Designing a minibinder for a phosphotransferase IIB component

The target is a phosphotransferase system enzyme IIB component from Bacillaceae, possibly a single domain of a larger protein. Proteins of this family relay a phosphate group during bacterial sugar uptake.

Target sequence: MKTIIVACSGALATSMVVASKVDRLLKDHKITATIVECRLTEIEEKRDQVDLIITTTNVYRSYGVPTLHGLPFLSGAGVSRVSDEILSYLT

The starting binder is a helical protein of 94 residues: SNAEKALVRVITNLVLFVDSNFSPKDKKIQAMLLAIVIPVLRDGFGNGLTSEEIEKEVEERLEKKVKGKDKRYYKIKDKLMRGLKRILEEHKNQ

Backbone model:
């Protein structure tokens, strides 16, 4: 069972929207994973149990876990590329 | 395309605005309203609408969505519209 963080810088509404899109992607590919929404500041304490991080904003540090920018799920631009990357980390 | 670049810039600024200006306690309302705003932005820029036309369509859709809801919905909608209006105006001037 893989665990994915979807993280934003504050309000969690944007991570909620992105998490919904990621959940749909996983269901469409019949992949079971746990999706956890949190703030960027909370990632460090959770990262030991996490296989992938998706952020709604640009992040300029490493957490030691694969990290992707999830804006394509909001904009629609580049969704296929980000989706393929997510799937490669989970399969 | 220029439409995709505009959309990405506007959505990036919208994400920053929402993350910085709203409380997570109302995240469900915010996400519900964003689920309306984002497709209108995408379709508007994709169809070549002006910032003013996009703003009007967003406001009409959000007003319809919050009609009859409690005060929190109206306050969050108004704040979201104020942020979006500024974002669209700044984009127009660049």
């Amino acid at each position: 069972m893989k665990t994915i963080i979807v993280a934003c810088s504050g309000a969690l509404a944007t991570s909620m929207v992105v998490a919904s899109k990621v959940d749909r992607l996983l269901k469409d590919h019949k992949i079971t994973a746990t999706i956890v929404e949190c703030r960027l500041t909370e990632i460090e304490e959770k990262r030991d149990q996490v296989d992938l991080i998706i952020t709604t904003t640009n992040v300029y540090r490493s957490y030691g876990v694969p990290t992707l920018h999830g804006l394509p799920f909001l904009s629609g631009a580049g969704v296929s590329r980000v989706s393929d990357e997510i799937l490669s980390y989970l399969t | 395309s220029n439409a995709e670049k505009a959309l990405v810039r506007v959505i990036t600024n919208l994400v920053l605005f929402v993350d910085s200006n709203f409380s997570p306690k109302d995240k469900k309302i915010q996400a519900m309203l964003l689920a309306i705003v984002i497709p209108v932005l995408r379709d508007g820029f994709g169809n070549g609408l002006t910032s003013e036309e996009i703003e009007k369509e967003v406001e009409e859709r959000l007003e319809k969505k919050v009609k009859g809801k409690d005060k929190r919905y109206y306050k969050i909608k108004d704040k979201l519209m104020r942020g979006l209006k500024r974002i669209l105006e700044e984009h127009k001037n660049q």

The target's site includes a stretch from C8 to V17 that runs from strand through loop into helix, strand residue R39, the loop from T56 to N58, and a patch around L71, L74, S75 and A77. Every structure and binding outcome here comes from computation, not experiment. Mutations always refer to the binder, and each variant is built on and compared with the incumbent, the best design so far.

What does I38V/L49D do to binding?

Prediction: Decline. I38, in the binder's second helix, rests against target L74, whereas the shorter valine meets S75 instead. Loop position 49 makes no lasting contact as either residue. The binder's L7 also loses target S75, and its P24 loses target L12. Giving up a hydrophobic pairing may be the cost, though L49D could contribute.

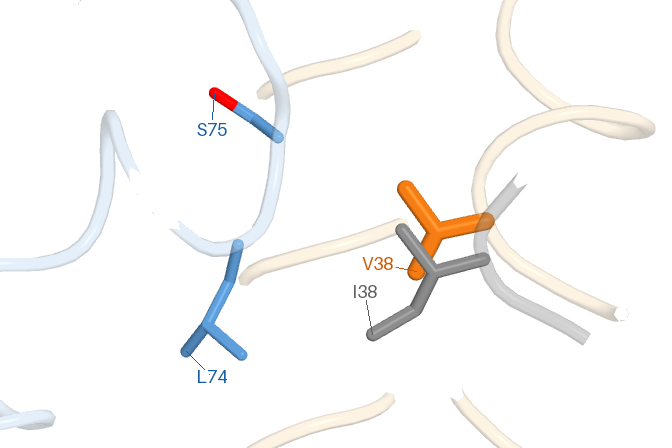
I38V beside target L74 and S75, with the old side chain gray, the new one orange and target residues blue. The close-ups each come from a single predicted structure, whose polar contacts are dashed; the text follows the consensus of the predictions, so the two can differ.

True or false: relative to the incumbent, P24W favors binding.

Prediction: False; it disfavors binding. P24, in the loop between the binder's first two helices, sits against target A11 and L12. Tryptophan only grazes target A11 and R39, and the binder's K27 loses target A13. The large ring probably cannot settle where the compact proline fits.

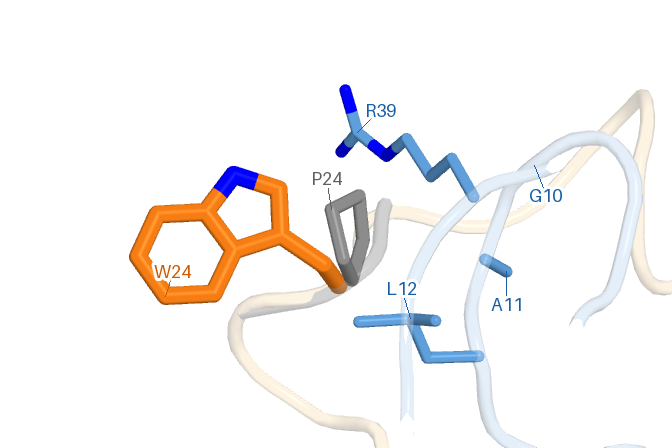
P24W with target G10, A11, L12 and R39.

Would K27R/A31L make the binder worse or better?

Prediction: Much worse. In the second helix, K27 lies along target L12, A13 and M16, and A31 touches M16. The variant has no reliable placement on the target. Both replacements are larger, so crowding around target M16 is plausible, but neither is tested alone.

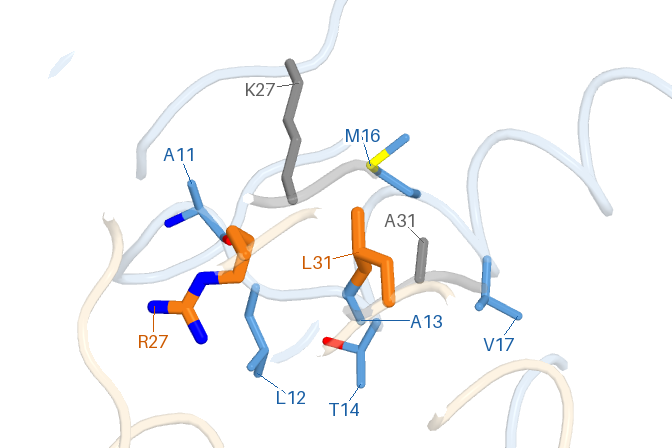
K27R/A31L with target L12, A13, M16 and their neighbors.

Briefly, how does V15N/D19M affect binding?

Prediction: A steep decline. Both positions lie in the first helix. V15 contacts target T14 and T56. D19 nestles against target C8 and S9, hydrogen bonds to S9 (including its backbone) and T14, and forms a backbone hydrogen bond with A11. No dependable complex emerges. Methionine cannot reproduce a carboxylate's hydrogen bonds, and asparagine makes a nonpolar contact polar, so either could be responsible.

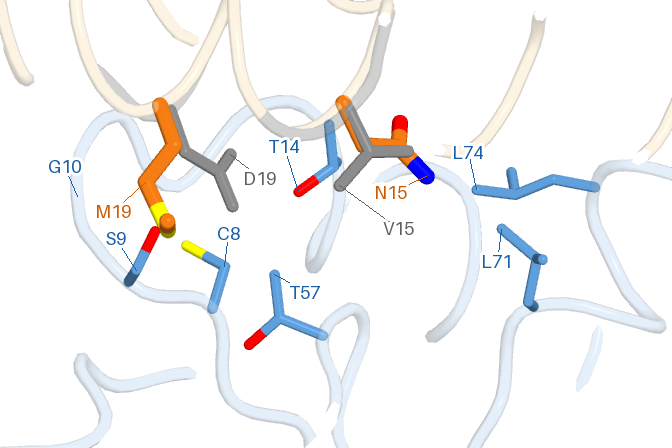
V15N/D19M laid onto the earlier pose, near target C8, S9, G10 and T14.

True or false: L16F/L34S helps the binder hold the target.

Prediction: False; it strongly disfavors binding. L16, in the first helix, skims target T57, while L34, in the second, brushes target A13, T14 and V17. Such light contacts hardly explain why the variant finds no convincing pose. Serine may weaken packing between the binder's own helices, or phenylalanine may fit poorly.

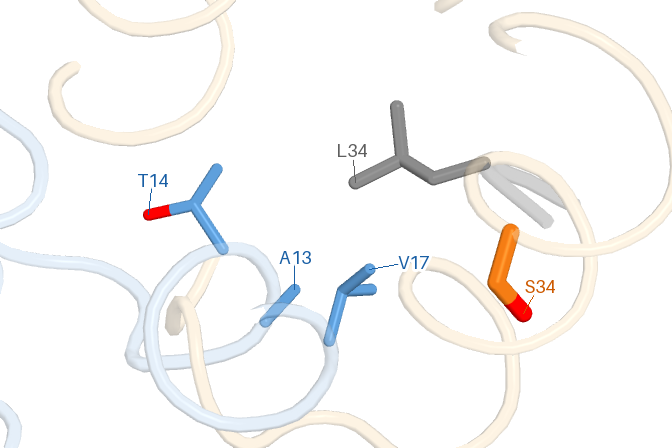
L34S laid onto the earlier pose, near target A13, T14 and V17.

Hypothetically, is the binder better or worse with V8I?

Prediction: Neither better nor worse. Valine and isoleucine at this first-helix position both lightly touch target L71, S75 and A77. The binder's I11 loses target L71 without evident cost. There seems to be room for an extra carbon but no reward, and V8 stays.

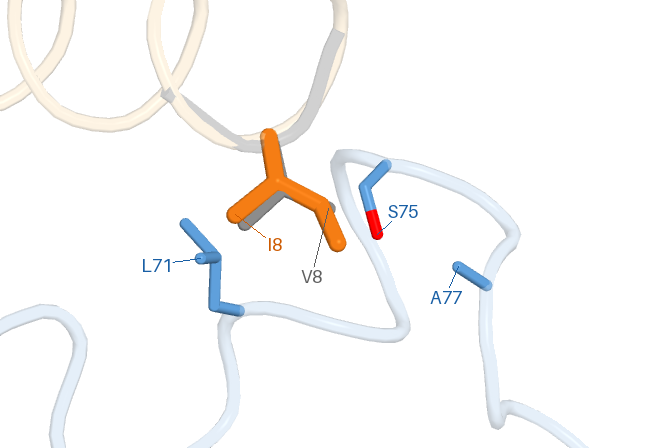
V8I with target L71, S75 and A77.

What is the binding consequence of V15R/L16F?

Prediction: A large decline. Before the change, V15 fits against target T14 and T56, with L16 just reaching T57. Afterward the binder cannot be placed with confidence. A long, charged arginine seems ill suited to valine's small space, but L16F also appears in an earlier losing pair, so the cause is unresolved.

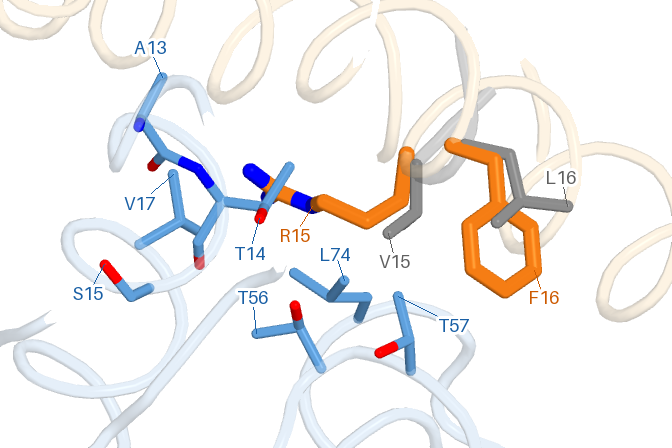
V15R/L16F laid onto the earlier pose, near target T14, T56 and T57.

True or false: D19S/Q30F improves on the incumbent.

Prediction: False; it disfavors binding by a wide margin, and no trustworthy pose remains. Serine can hydrogen bond, but it is shorter than aspartate and uncharged, so it probably cannot bridge target S9 and T14. Q30, in the second helix, contacts target A13, where a bulky phenylalanine could also interfere.

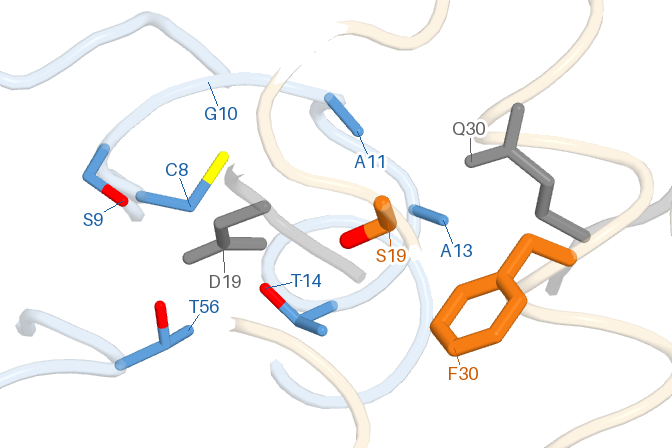
D19S/Q30F laid onto the earlier pose, near target S9, A11, A13 and T14.

Would D19L/K28Y strengthen or weaken binding?

Prediction: Weaken it greatly, leaving the binding mode uncertain. Leucine resembles aspartate in shape but offers no side-chain oxygens to target S9 and T14. Tyrosine replaces the flexible second-helix K28, which lies against target M16. Position 19 is the likelier cause, though the pair cannot prove it.

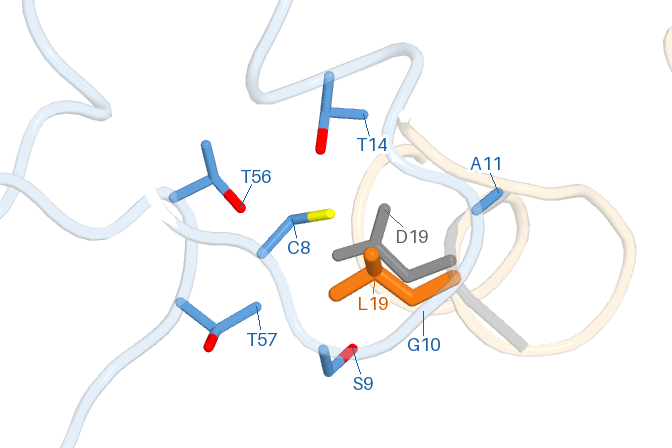
D19L laid onto the earlier pose, near target C8, S9, A11 and T14.

What is the effect of P24S on binding?

Prediction: Improvement. Serine keeps this binder loop against target L12 and, while giving up A11, adds a hydrogen bond to target R39. The binder's A31 gains target A13, although K27 loses it and D19 loses its backbone bond to target A11. Compared with proline and tryptophan, a small polar residue seems to suit a spot beside an arginine. P24S enters the incumbent.

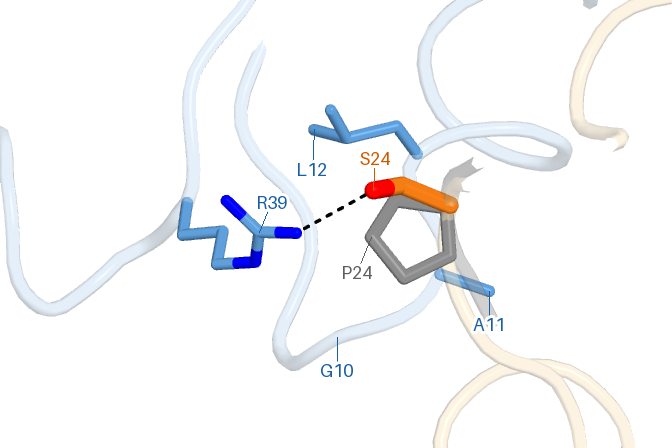
P24S with target G10, A11, L12 and R39.

True or false: E4P favors binding to the target.

Prediction: False; it disfavors binding. E4, near the start of the first helix, leans on target A77, and proline keeps no steady contact. Its ring probably lacks the reach, and it may also alter the helix's first turn.

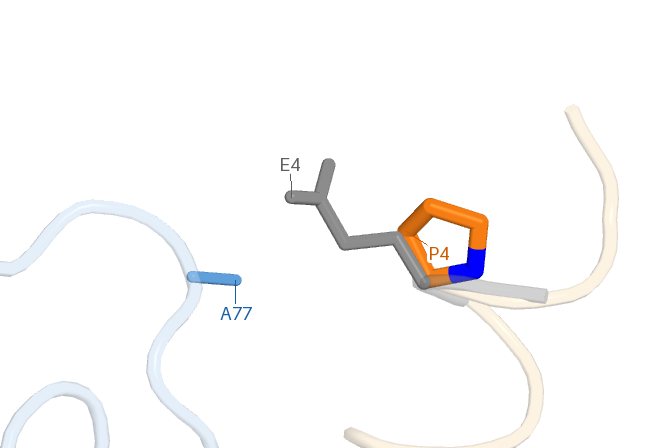
E4P with target A77.

Would I38T leave the binder better or worse off?

Prediction: Far worse. I38 loses its place against target L74, as the whole complex becomes uncertain. Threonine is shaped like valine but carries a hydroxyl. Together with the milder decline of the I38V pair, this suggests that the position needs both length and hydrophobicity.

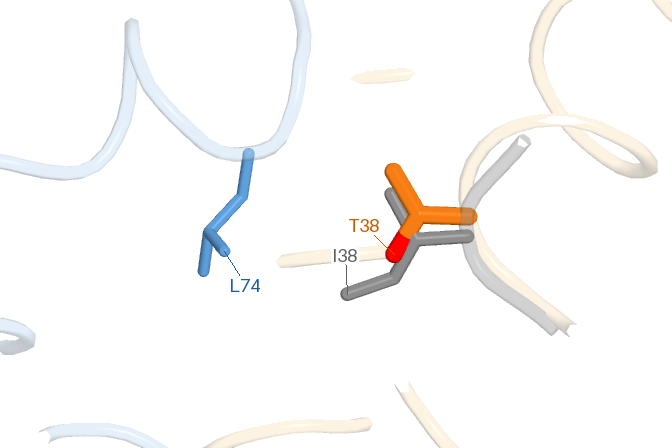
I38T laid onto the earlier pose, near target L74.

In short, what does T12E/K92D do to binding?

Prediction: Improvement. T12, in the first helix, hardly reaches target L71, whereas glutamate packs against it, presumably through its longer carbon stem. Position 92, in the fourth helix, has no stable target contact before or after. The binder's D19 gains target C8 and recovers its backbone bond to A11; S24 gains target A11, and A31 loses target A13. E12 is the more direct explanation, but an effect of D92 on charge or folding is possible. Both are carried forward.

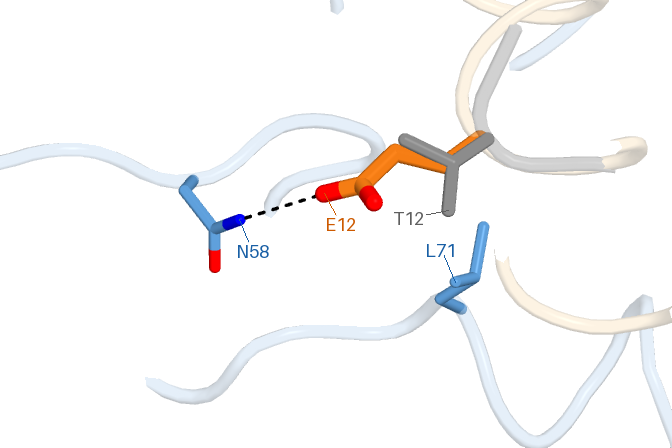
T12E with target N58 and L71.

True or false: with E12 now one helical turn away, V8I favors binding.

Prediction: False; binding is essentially unaffected. Isoleucine again only skims target L71, S75 and A77, just as valine does. The incumbent keeps V8.

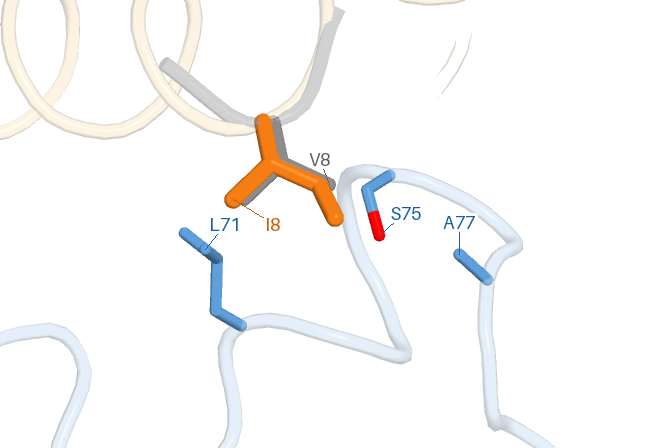
V8I with target L71, S75 and A77.

Hypothetically, would L16V/D19E help or hurt binding?

Prediction: Hurt it badly, with no credible pose. Glutamate preserves the charge of D19 but adds a carbon, which may push the carboxylate out of register with target S9 and T14. Valine replaces a leucine that only brushes target T57, and is less favorable in a helix. Charge alone at position 19 does not appear sufficient, provided L16V is not the cause.

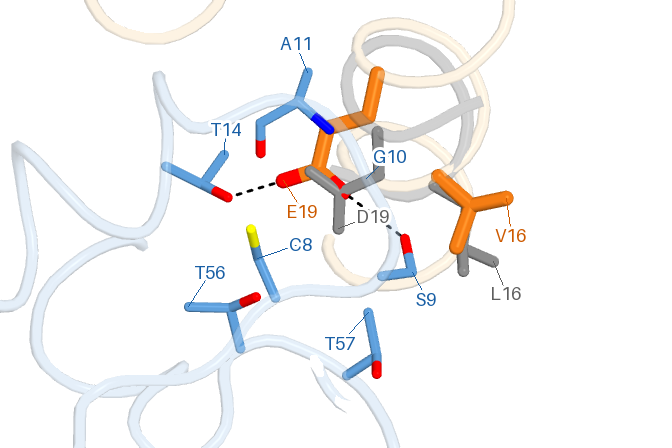
L16V/D19E near target S9, T14, T56 and T57.

How does binding respond to E4D/A31L?

Prediction: A sharp decline. The binder's E4 contacts target A77 and its A31 contacts target M16, but the variant has no well-defined position. Aspartate shortens the reach at position 4. Both variants carrying A31L fare very poorly, which hints that leucine is too large here without isolating it.

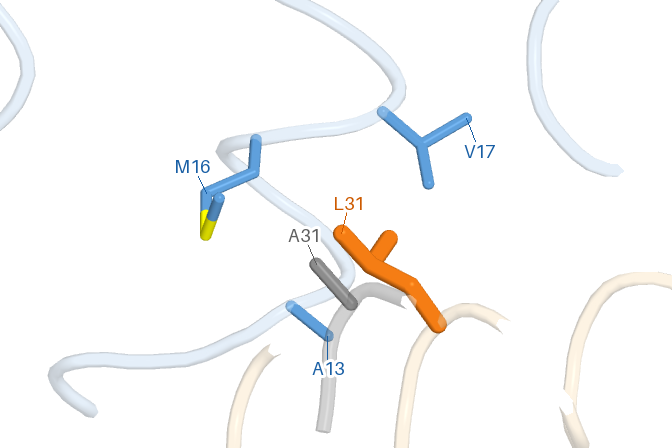
A31L with target A13, M16 and V17.

True or false: E4G/L7I gives better binding than the incumbent.

Prediction: False; it disfavors binding. In the first helix, isoleucine at position 7 meets target S75 more fully than leucine does, but glycine drops the contact with target A77. The binder's I11 also loses target L71, and both D19's backbone bond and S24's contact with target A11 disappear. As with E4P, losing the long side chain at position 4 may matter.

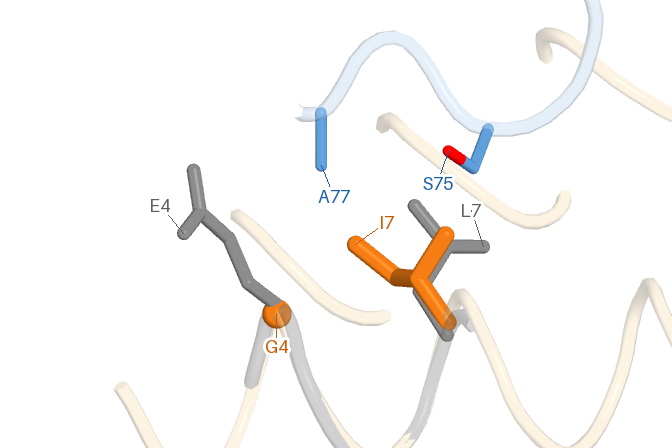
E4G/L7I with target S75 and A77.

Would D19I/K28I make binding worse or better?

Prediction: Much worse, and the pose is again unreliable. Isoleucine cannot supply D19's side-chain hydrogen bonds to target S9 and T14, and it is shorter and stiffer than K28 beside target M16. Every replacement of D19 comes with a second mutation, but their shared collapse points to the aspartate.

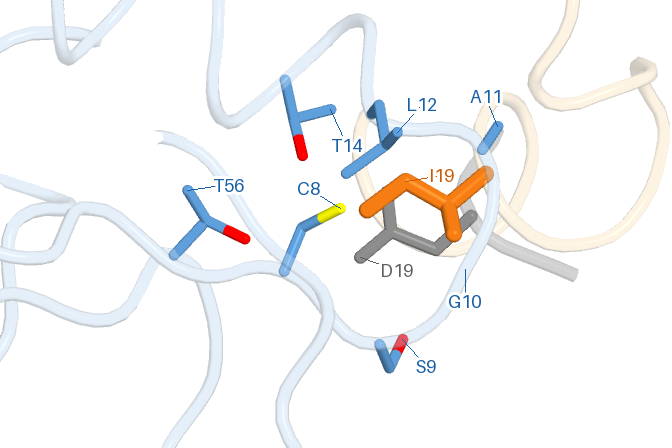
D19I laid onto the earlier pose, near target C8, S9, A11 and T14.

How does I11L/L16D change binding?

Prediction: Improvement. In the first helix, I11 contacts target L71, L74 and S75. Leucine keeps the last two, while the binder's V8 now packs against target L71. Aspartate at position 16 grazes target T57, as leucine did. The hydrophobic patch may fit better, or a polar residue may suit the edge of the interface; the contacts do not decide between them. Both mutations are kept.

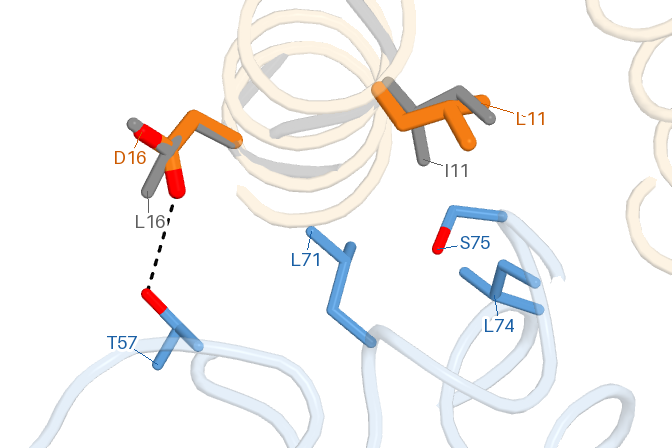
I11L/L16D with target T57, L71, L74 and S75.

The best design overall carries I11L/T12E/L16D/P24S/K92D. It is predicted to bind far better than the starting design, with a confidently modelled interface.

Final sequence: SNAEKALVRVLENLVDFVDSNFSSKDKKIQAMLLAIVIPVLRDGFGNGLTSEEIEKEVEERLEKKVKGKDKRYYKIKDKLMRGLKRILEEHDNQ

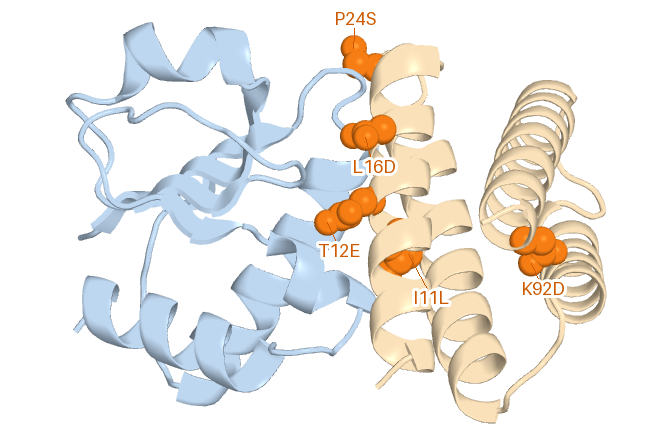
The final complex, with the target pale blue, the binder pale orange and side chains that differ from the start as orange spheres.

What does this target want from a binder? The predictions favor aspartate at position 19, hydrogen bonding to target S9 and T14, flanked by the small hydrophobic V15 and V18 against target T14. At position 24 they favor serine, which reaches target R39. Around target L71, L74 and S75 they favor the aliphatic L7, V8, L11 and I38, joined by E12, with the binder's R42 hydrogen bonding to the backbone of target L74. Along target L12, A13, M16 and V17, the preferred design keeps K27, K28, Q30, L34 and a small A31.

The predictions argue most directly against tryptophan at 24, threonine at 38 and proline at 4. On the weaker evidence of paired mutations, they also discourage replacing D19 even with glutamate, putting a polar residue at 15 or 34, placing phenylalanine at 16, and adding bulk at 31.